A nanobody against a helical surface of an ANTAR domain protein

How does a binder cover exposed, oily side chains without stranding the charged groups around them? That is the problem posed by this largely helical site on an ANTAR domain-containing protein from Kribbella steppae. Every structure and effect on binding here is a computational estimate, with no measurement behind it.

The target sequence: MTVDDHGGSDRQPDDELDHPLVDSRETAALREQATEVLARYHQIELAEAAMLLFVLAEYRDCSVDALAVEVLRKAAARRATPDEPAS

The starting nanobody: QVQLQESGGGLVQPGGSLRLSCAASGFTFDQKVVGWFRQAPGKEREFVAASTERTGRKNYADSVKGRFTISTDNAKNTVYLQMNSLNSGDTAVYYCAAVEFKDEYEDELQFKFYWGQGTQVTVSS

The predicted pose of the binder on its target:
């Protein structure tokens, strides 16, 4: 049963899996979207991008869900400021 | 040079089980993630499961979660895929793959995939 949101309750220790981000269907959708973004950005197959998402999360010592959110946020920021190529 | 060699594929009845193995050689045990992929005729390859050798973290495609289990044996540099409750949608060539990953520049990842030759799994009554 998922509550949308972790109800910002102050569960201090979220050492359990908890809730705010723990919604397997929503996280599956985020992973799928992040995978599509990575595949387009790196010009690789979706299957390879799916594994890459897991590899990046491992390297960054974070969950795949957290990394997926970060990938999506960066993609949205690139759309909002396309002249930020930074080189 | 990195080499991956799968074994264990074959013909199995629906509802049955099968265990695949993938032996790796030429690897250093540095920052590598190994996993399984599959490709059915006429379809694109899809991710099945992955595990890291250092931390033991595992990840599964939704379509196999709860039925398939990946495991590794670091001493033998081997990864396994235990497949239970098989059905005809699991018929495919299964590939072992590894990714070597270097993240020296965050805006541009450096990675390399290494692929095995594939082993056929056929679920048929």

Residues are numbered sequentially along each chain, not by an antibody scheme. The target offers hydrophobic Met51, Leu52, Phe54, Val55 and Leu56, bordered by acidic Glu45, Glu48 and Glu58. The binder meets them with its CDR loops and part of its framework. All changes are in the binder, and each candidate is built on and compared with the incumbent, the best design so far.

Q: What does G35Y/F101M do, in CDR1 and CDR3?

A: It is predicted to be severely damaging. In the incumbent, binder Gly35 grazes target Met51, and binder Phe101 rests on target Val55 and Tyr59. The candidate has no reliable pose, so its contacts cannot be read. Tyrosine may not fit where glycine sits, but losing the Phe101 ring could also matter.

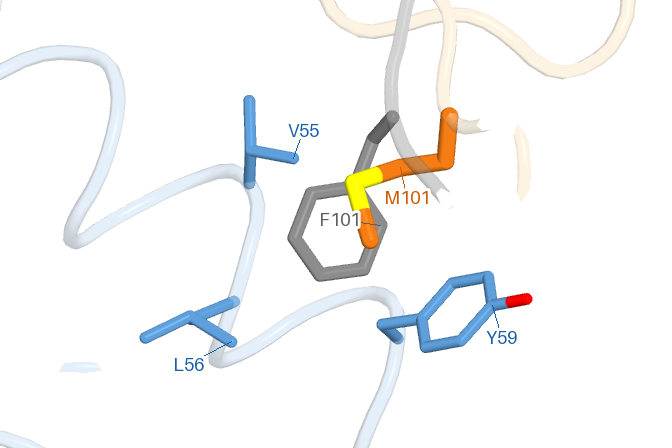
F101M near target Val55, Leu56 and Tyr59, laid onto the earlier pose, with the old side chain gray, the new one orange and target residues blue. In every panel, a dashed line is a polar contact in that particular model; the discussion ignores those that don't recur across predictions.

Q: How does T52N/L109Y fare, in CDR2 and CDR3?

A: Predicted affinity rises, and this becomes the incumbent. Binder Asn52 keeps threonine's packing on target Phe54 and Glu58 and adds a hydrogen bond to Glu58. Binder Tyr109 still touches target Leu56, as leucine did, but also reaches Leu52 and His42, hydrogen-bonding to the histidine. Both changes pair packing with a polar partner, and either could supply the gain.

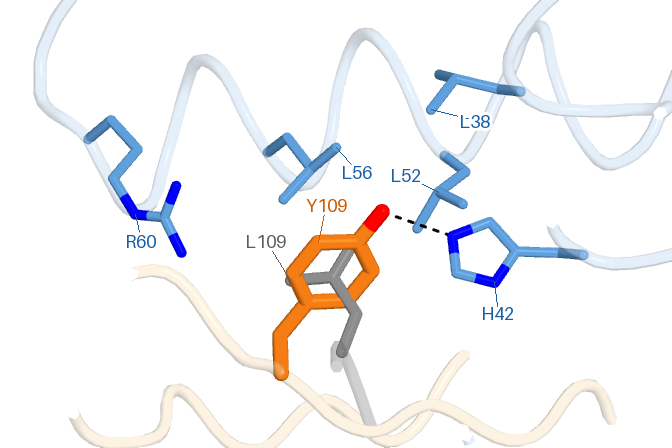
L109Y with target Leu38, His42, Leu52, Leu56 and Arg60.

Q: What about A50S/R57Q, both in CDR2?

A: The pair is predicted to destabilize the complex. Binder Gln57 stays against target Glu58 but lacks arginine's salt bridge. Binder position 50 trades contact with target Phe54 for Met51, and binder Val33 and Asn52 also lose Phe54. A hydroxyl may suit this oily patch poorly, though the two changes are not separated.

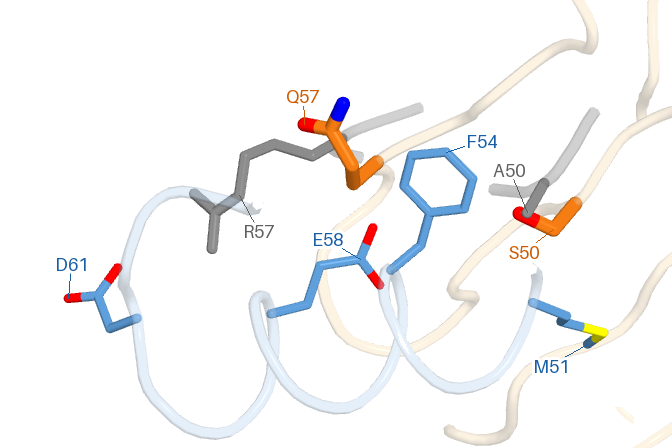
A50S/R57Q with target Met51, Phe54, Glu58 and Asp61.

Q: Does D103E, in CDR3, make a difference?

A: It is predicted to be tolerated, and the incumbent stays. Either acid at binder position 103 forms a salt bridge with target Arg60, so the extra methylene seems to add nothing.

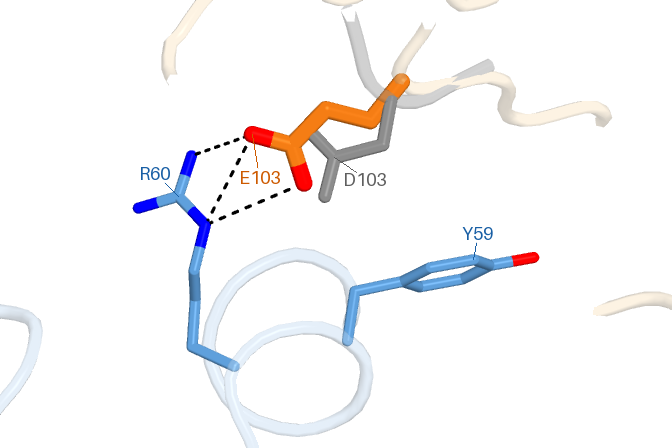
D103E with target Tyr59 and Arg60.

Q: What happens with G35Y/D107I?

A: Predicted affinity falls steeply. Again no trustworthy pose emerges. Isoleucine cannot replace the salt bridge from binder Asp107, in CDR3, to target Lys74. Yet tyrosine at binder position 35 has now accompanied two such failures, which suggests crowding near target Met51.

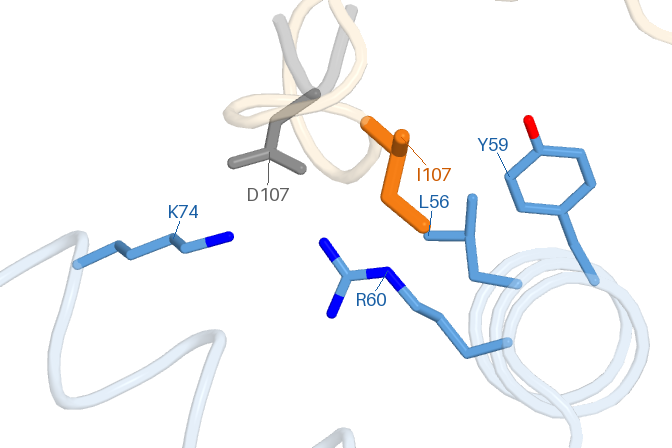
D107I with target Leu56, Tyr59, Arg60 and Lys74.

Q: And R54Y/F111K, in CDR2 and CDR3?

A: The complex is predicted to be strongly destabilized. Binder Phe111 nestles against target His42, Ile44 and Leu52, whereas lysine only brushes Leu52. Salt bridges to target Arg60 and Lys74 also go. Binder Arg54 hardly touches the target and Tyr54 makes no lasting contact, so swapping a well-packed ring for a charge is the likelier cause.

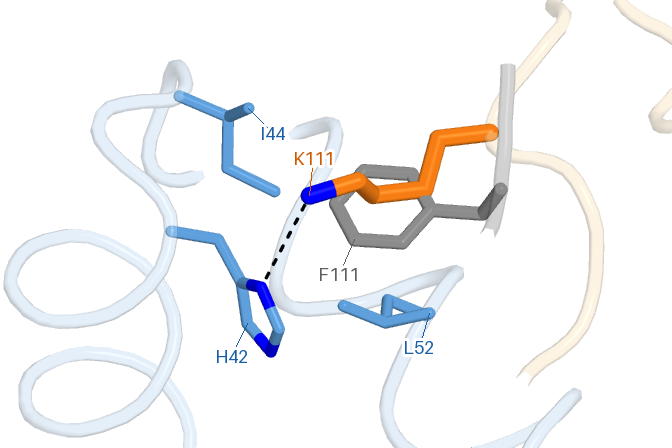
F111K with target His42, Ile44 and Leu52.

Q: What comes of K58T, in CDR2?

A: It is predicted to be advantageous, and is carried forward. Lysine and threonine alike only skim target Phe54. Elsewhere, binder Phe101 and Tyr109 lose target Leu52, and the bridge to target Arg60 disappears. The contacts do not explain the gain.

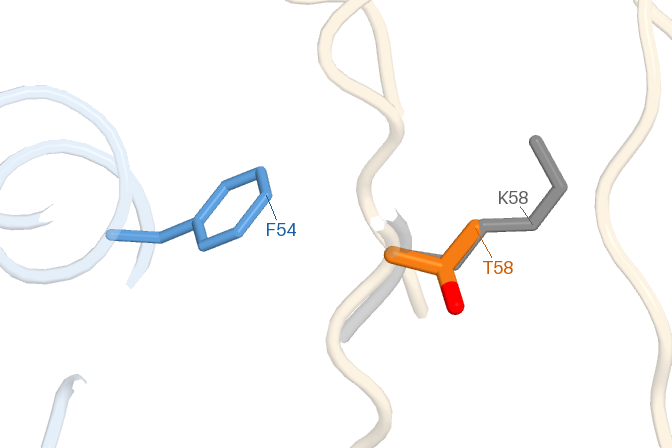
K58T with target Phe54.

Q: How does CDR2 take R54E/R57K?

A: Predicted affinity holds level, so the incumbent stands. Binder position 54 gives up a faint touch on target Glu58. Binder Lys57 packs on Glu58 but lacks arginine's salt bridges to target Glu58 and Asp61, hinting that these are worth little.

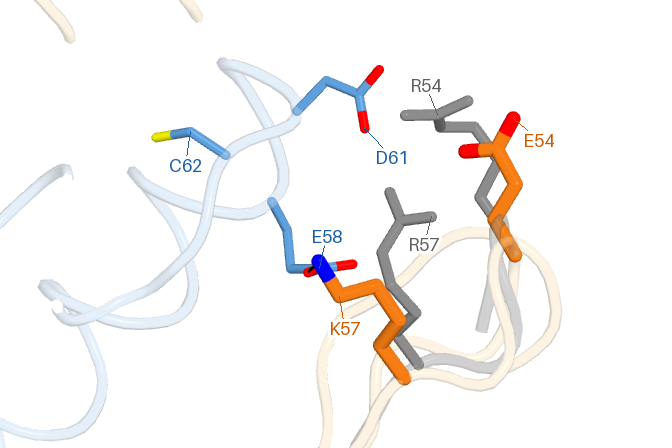
R54E/R57K with target Glu58, Asp61 and Cys62.

Q: What of T58M/N59W, also in CDR2?

A: The pair is predicted to be tolerated, without displacing the incumbent. Binder Trp59 keeps asparagine's contact with target Phe54 and extends to Arg31 and Val64, while binder Met58 stays as marginal as threonine. Binder Tyr109 loses its hydrogen bond to target His42, perhaps offsetting the wider coverage.

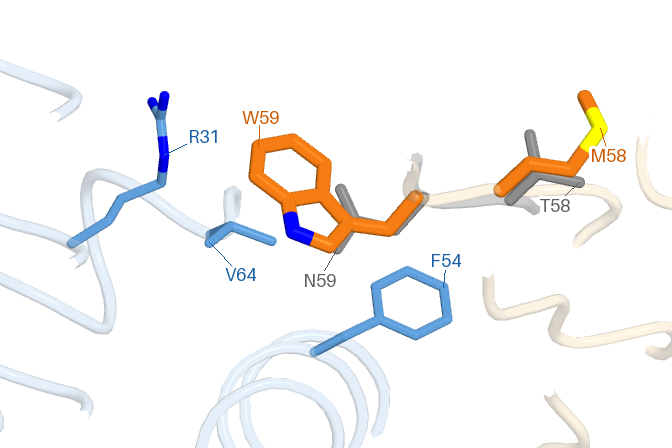
T58M/N59W with target Arg31, Phe54 and Val64.

Q: Where does G35E/N59R lead?

A: It is predicted to be highly damaging. The binder adopts a different pose. Its Glu35 lands on target Val55, close to the like charge of Glu58, and its Arg59 forms a salt bridge with Glu58 in place of asparagine's packing on Phe54. Charges brought toward the hydrophobic patch plausibly upset the original fit.

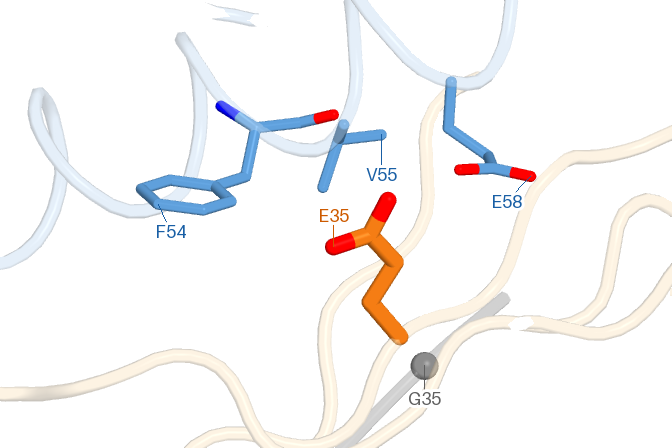
G35E with target Phe54, Val55 and Glu58, the old binder laid onto the new pose.

Q: What is the effect of V34L/D103V, in CDR1 and CDR3?

A: The pair is predicted to stabilize the complex, making a new incumbent. Binder Asp103, by now hydrogen-bonded to target Tyr59 and packed against it, becomes a valine that keeps only the packing. A nonpolar group may lie against that ring at a lower cost in shed water. Binder Leu34 grazes target Met51 just as valine did, but its share of the gain is unknown.

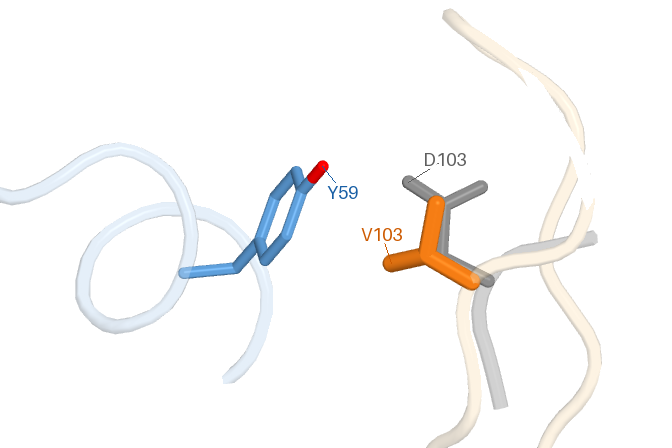
D103V with target Tyr59.

Q: Does T55S/Y105F matter?

A: Predicted affinity is essentially unchanged, and neither change is kept. In CDR2, binder Ser55 preserves threonine's hydrogen bond to target Glu58, so the methyl group appears dispensable. Neither ring at binder position 105, in CDR3, holds a contact with the target.

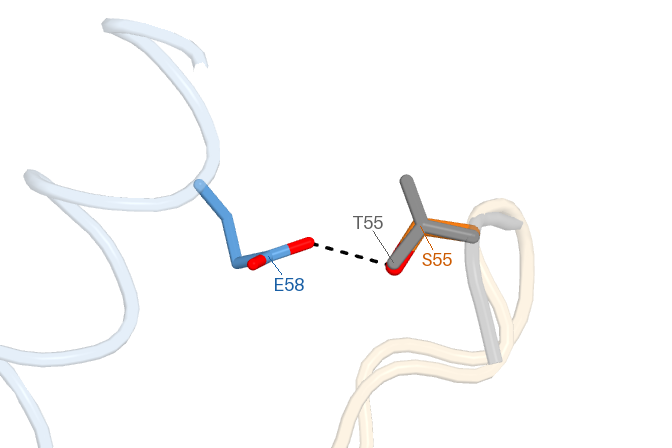
T55S with target Glu58.

Q: How does A50Q/N52I turn out?

A: Predicted affinity drops sharply. Binder Ile52 still touches target Glu58 but loses asparagine's hydrogen bond and its packing on Phe54. Binder Gln50 touches target Met51 and Phe54, as alanine does here, yet binder Val33 loses Phe54 and binder Phe47 loses target Ala50. Crowding and the missing hydrogen bond may both contribute.

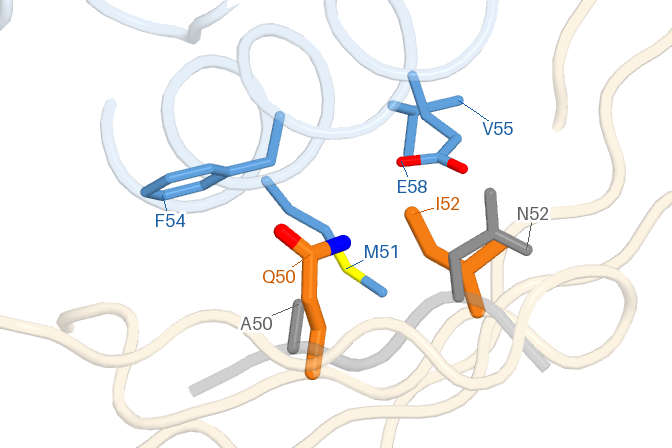
A50Q/N52I with target Met51, Phe54, Val55 and Glu58.

Q: What follows from R57I/A97I, in CDR2 and CDR3?

A: A large destabilization of the complex is predicted. Binder Ile57 packs on target Glu58 without the salt bridges, much as the tolerated lysine did. Binder Ile97 presses on target Met51, which alanine scarcely reaches, and the binder's framework residues Phe37 and Phe47 lose that methionine. The added bulk probably wedges them away.

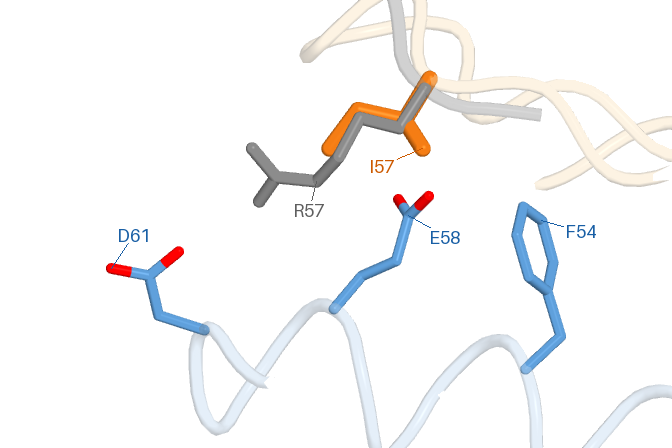
R57I with target Phe54, Glu58 and Asp61.

Q: And A50I/N59L, in CDR2?

A: This is predicted to be very damaging. Binder Ile50 retains target Met51 and Phe54, and binder Leu59 retains Phe54, but the pose shifts, and binder Val33 and Phe47 come off Met51. Every replacement of binder Ala50 has now accompanied a loss, suggesting a tight space, although none is tested alone.

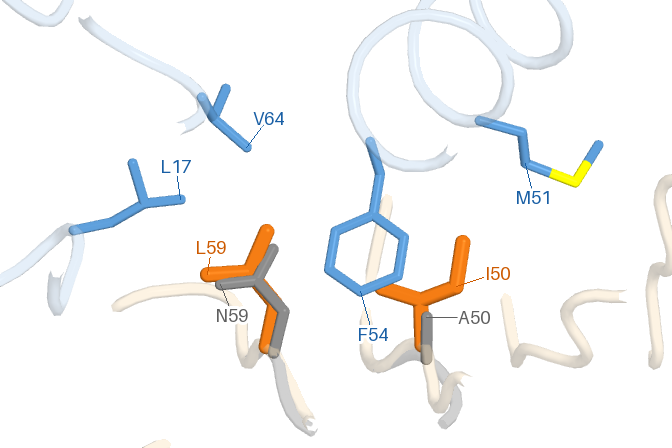
A50I/N59L with target Leu17, Met51, Phe54 and Val64, the old binder laid onto the new pose.

Q: What does R57G do by itself?

A: It is predicted to be tolerated, and the incumbent remains. Glycine gives up the packing on target Glu58 and the salt bridges to Glu58 and Asp61, barely reaching the target. Binder Arg57 thus looks dispensable, perhaps because water competes for these ion pairs. That points toward the accompanying changes in the earlier losses with R57Q and R57I.

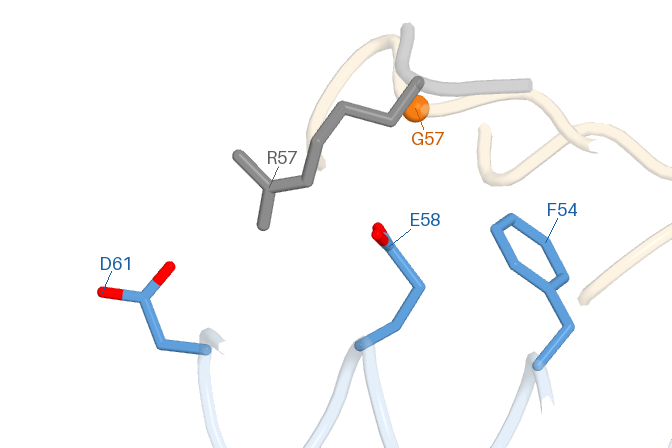
R57G with target Phe54, Glu58 and Asp61.

Q: What about E104D/E106L, in CDR3?

A: The predicted effect is neutral, and the pair is set aside. Neither binder position has a steady target contact before or after, which probably explains why shortening one acid and removing another matters so little.

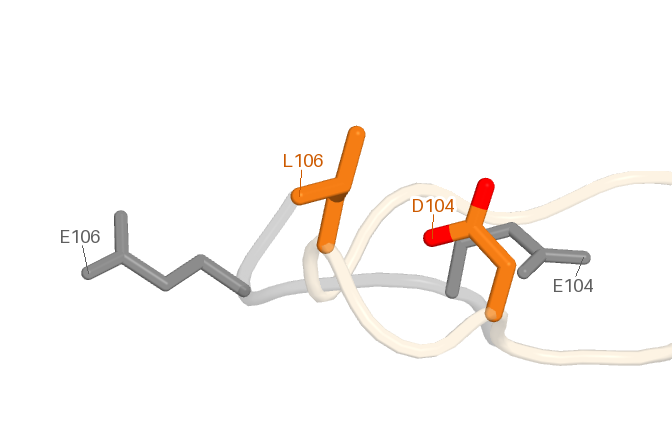
E104D/E106L, the old binder laid onto the new pose, with no target residue close enough to draw.

Q: Does E100D, in CDR3, alter anything?

A: Predicted affinity stays about the same, as does the incumbent. Although its neighbors Val99 and Phe101 lie on the target, binder position 100 makes no lasting contact with either acid.

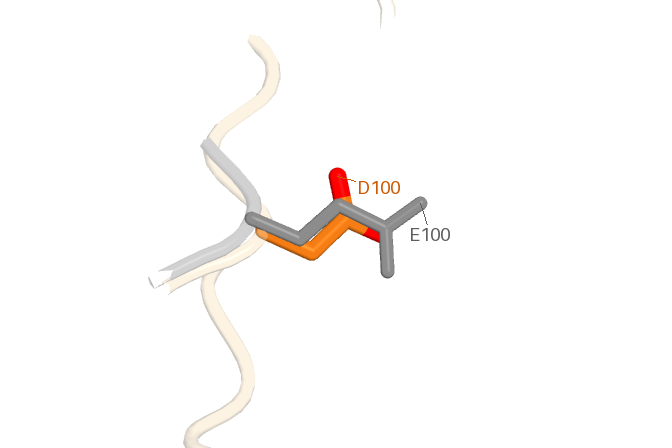
E100D, with no target residue close enough to draw.

The best design overall carries V34L/T52N/K58T/D103V/L109Y. Its predicted binding is far better than the start's, and its interface is modelled with confidence.

Its sequence: QVQLQESGGGLVQPGGSLRLSCAASGFTFDQKVLGWFRQAPGKEREFVAASNERTGRTNYADSVKGRFTISTDNAKNTVYLQMNSLNSGDTAVYYCAAVEFKVEYEDEYQFKFYWGQGTQVTVSS

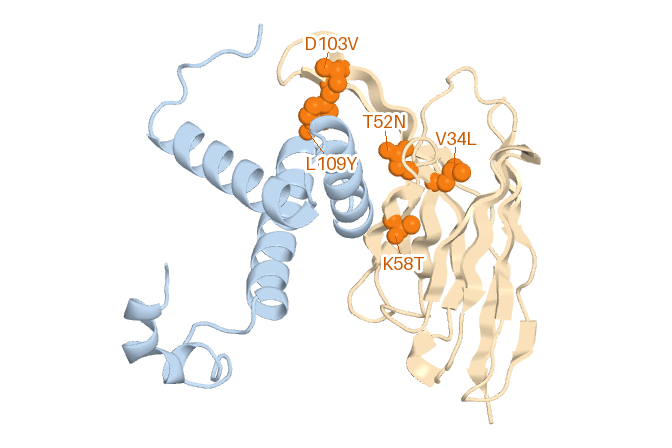
The final complex, target pale blue and binder pale orange, with side chains that differ from the start as orange spheres.

So what does this target want? The predictions favor a close hydrophobic cover over its Met51, Phe54 and Val55, supplied by binder Val33, Phe37, Phe47, Ala50, Val99, Phe101 and Phe113, though most of these are never varied. They favor an aromatic ring at binder position 111 against target His42, Ile44 and Leu52, and accommodate valine at 103 against target Tyr59. At the edges, the favored design offers hydrogen-bonding side chains: binder Asn52 and a hydroxyl at 55 for target Glu58, and binder Tyr109 for target His42. Threonine is preferred to lysine at binder position 58, for reasons the contacts leave open.

The predictions argue for keeping binder positions 35, 50 and 97 small and for keeping charge away from the hydrophobic patches, with the caution that this evidence comes from paired changes. Binder positions 57, 100 and 104 to 106 appear permissive. An extra contact or salt bridge is no guarantee of better predicted binding, and bulk that displaces the existing packing on target Met51 is best avoided.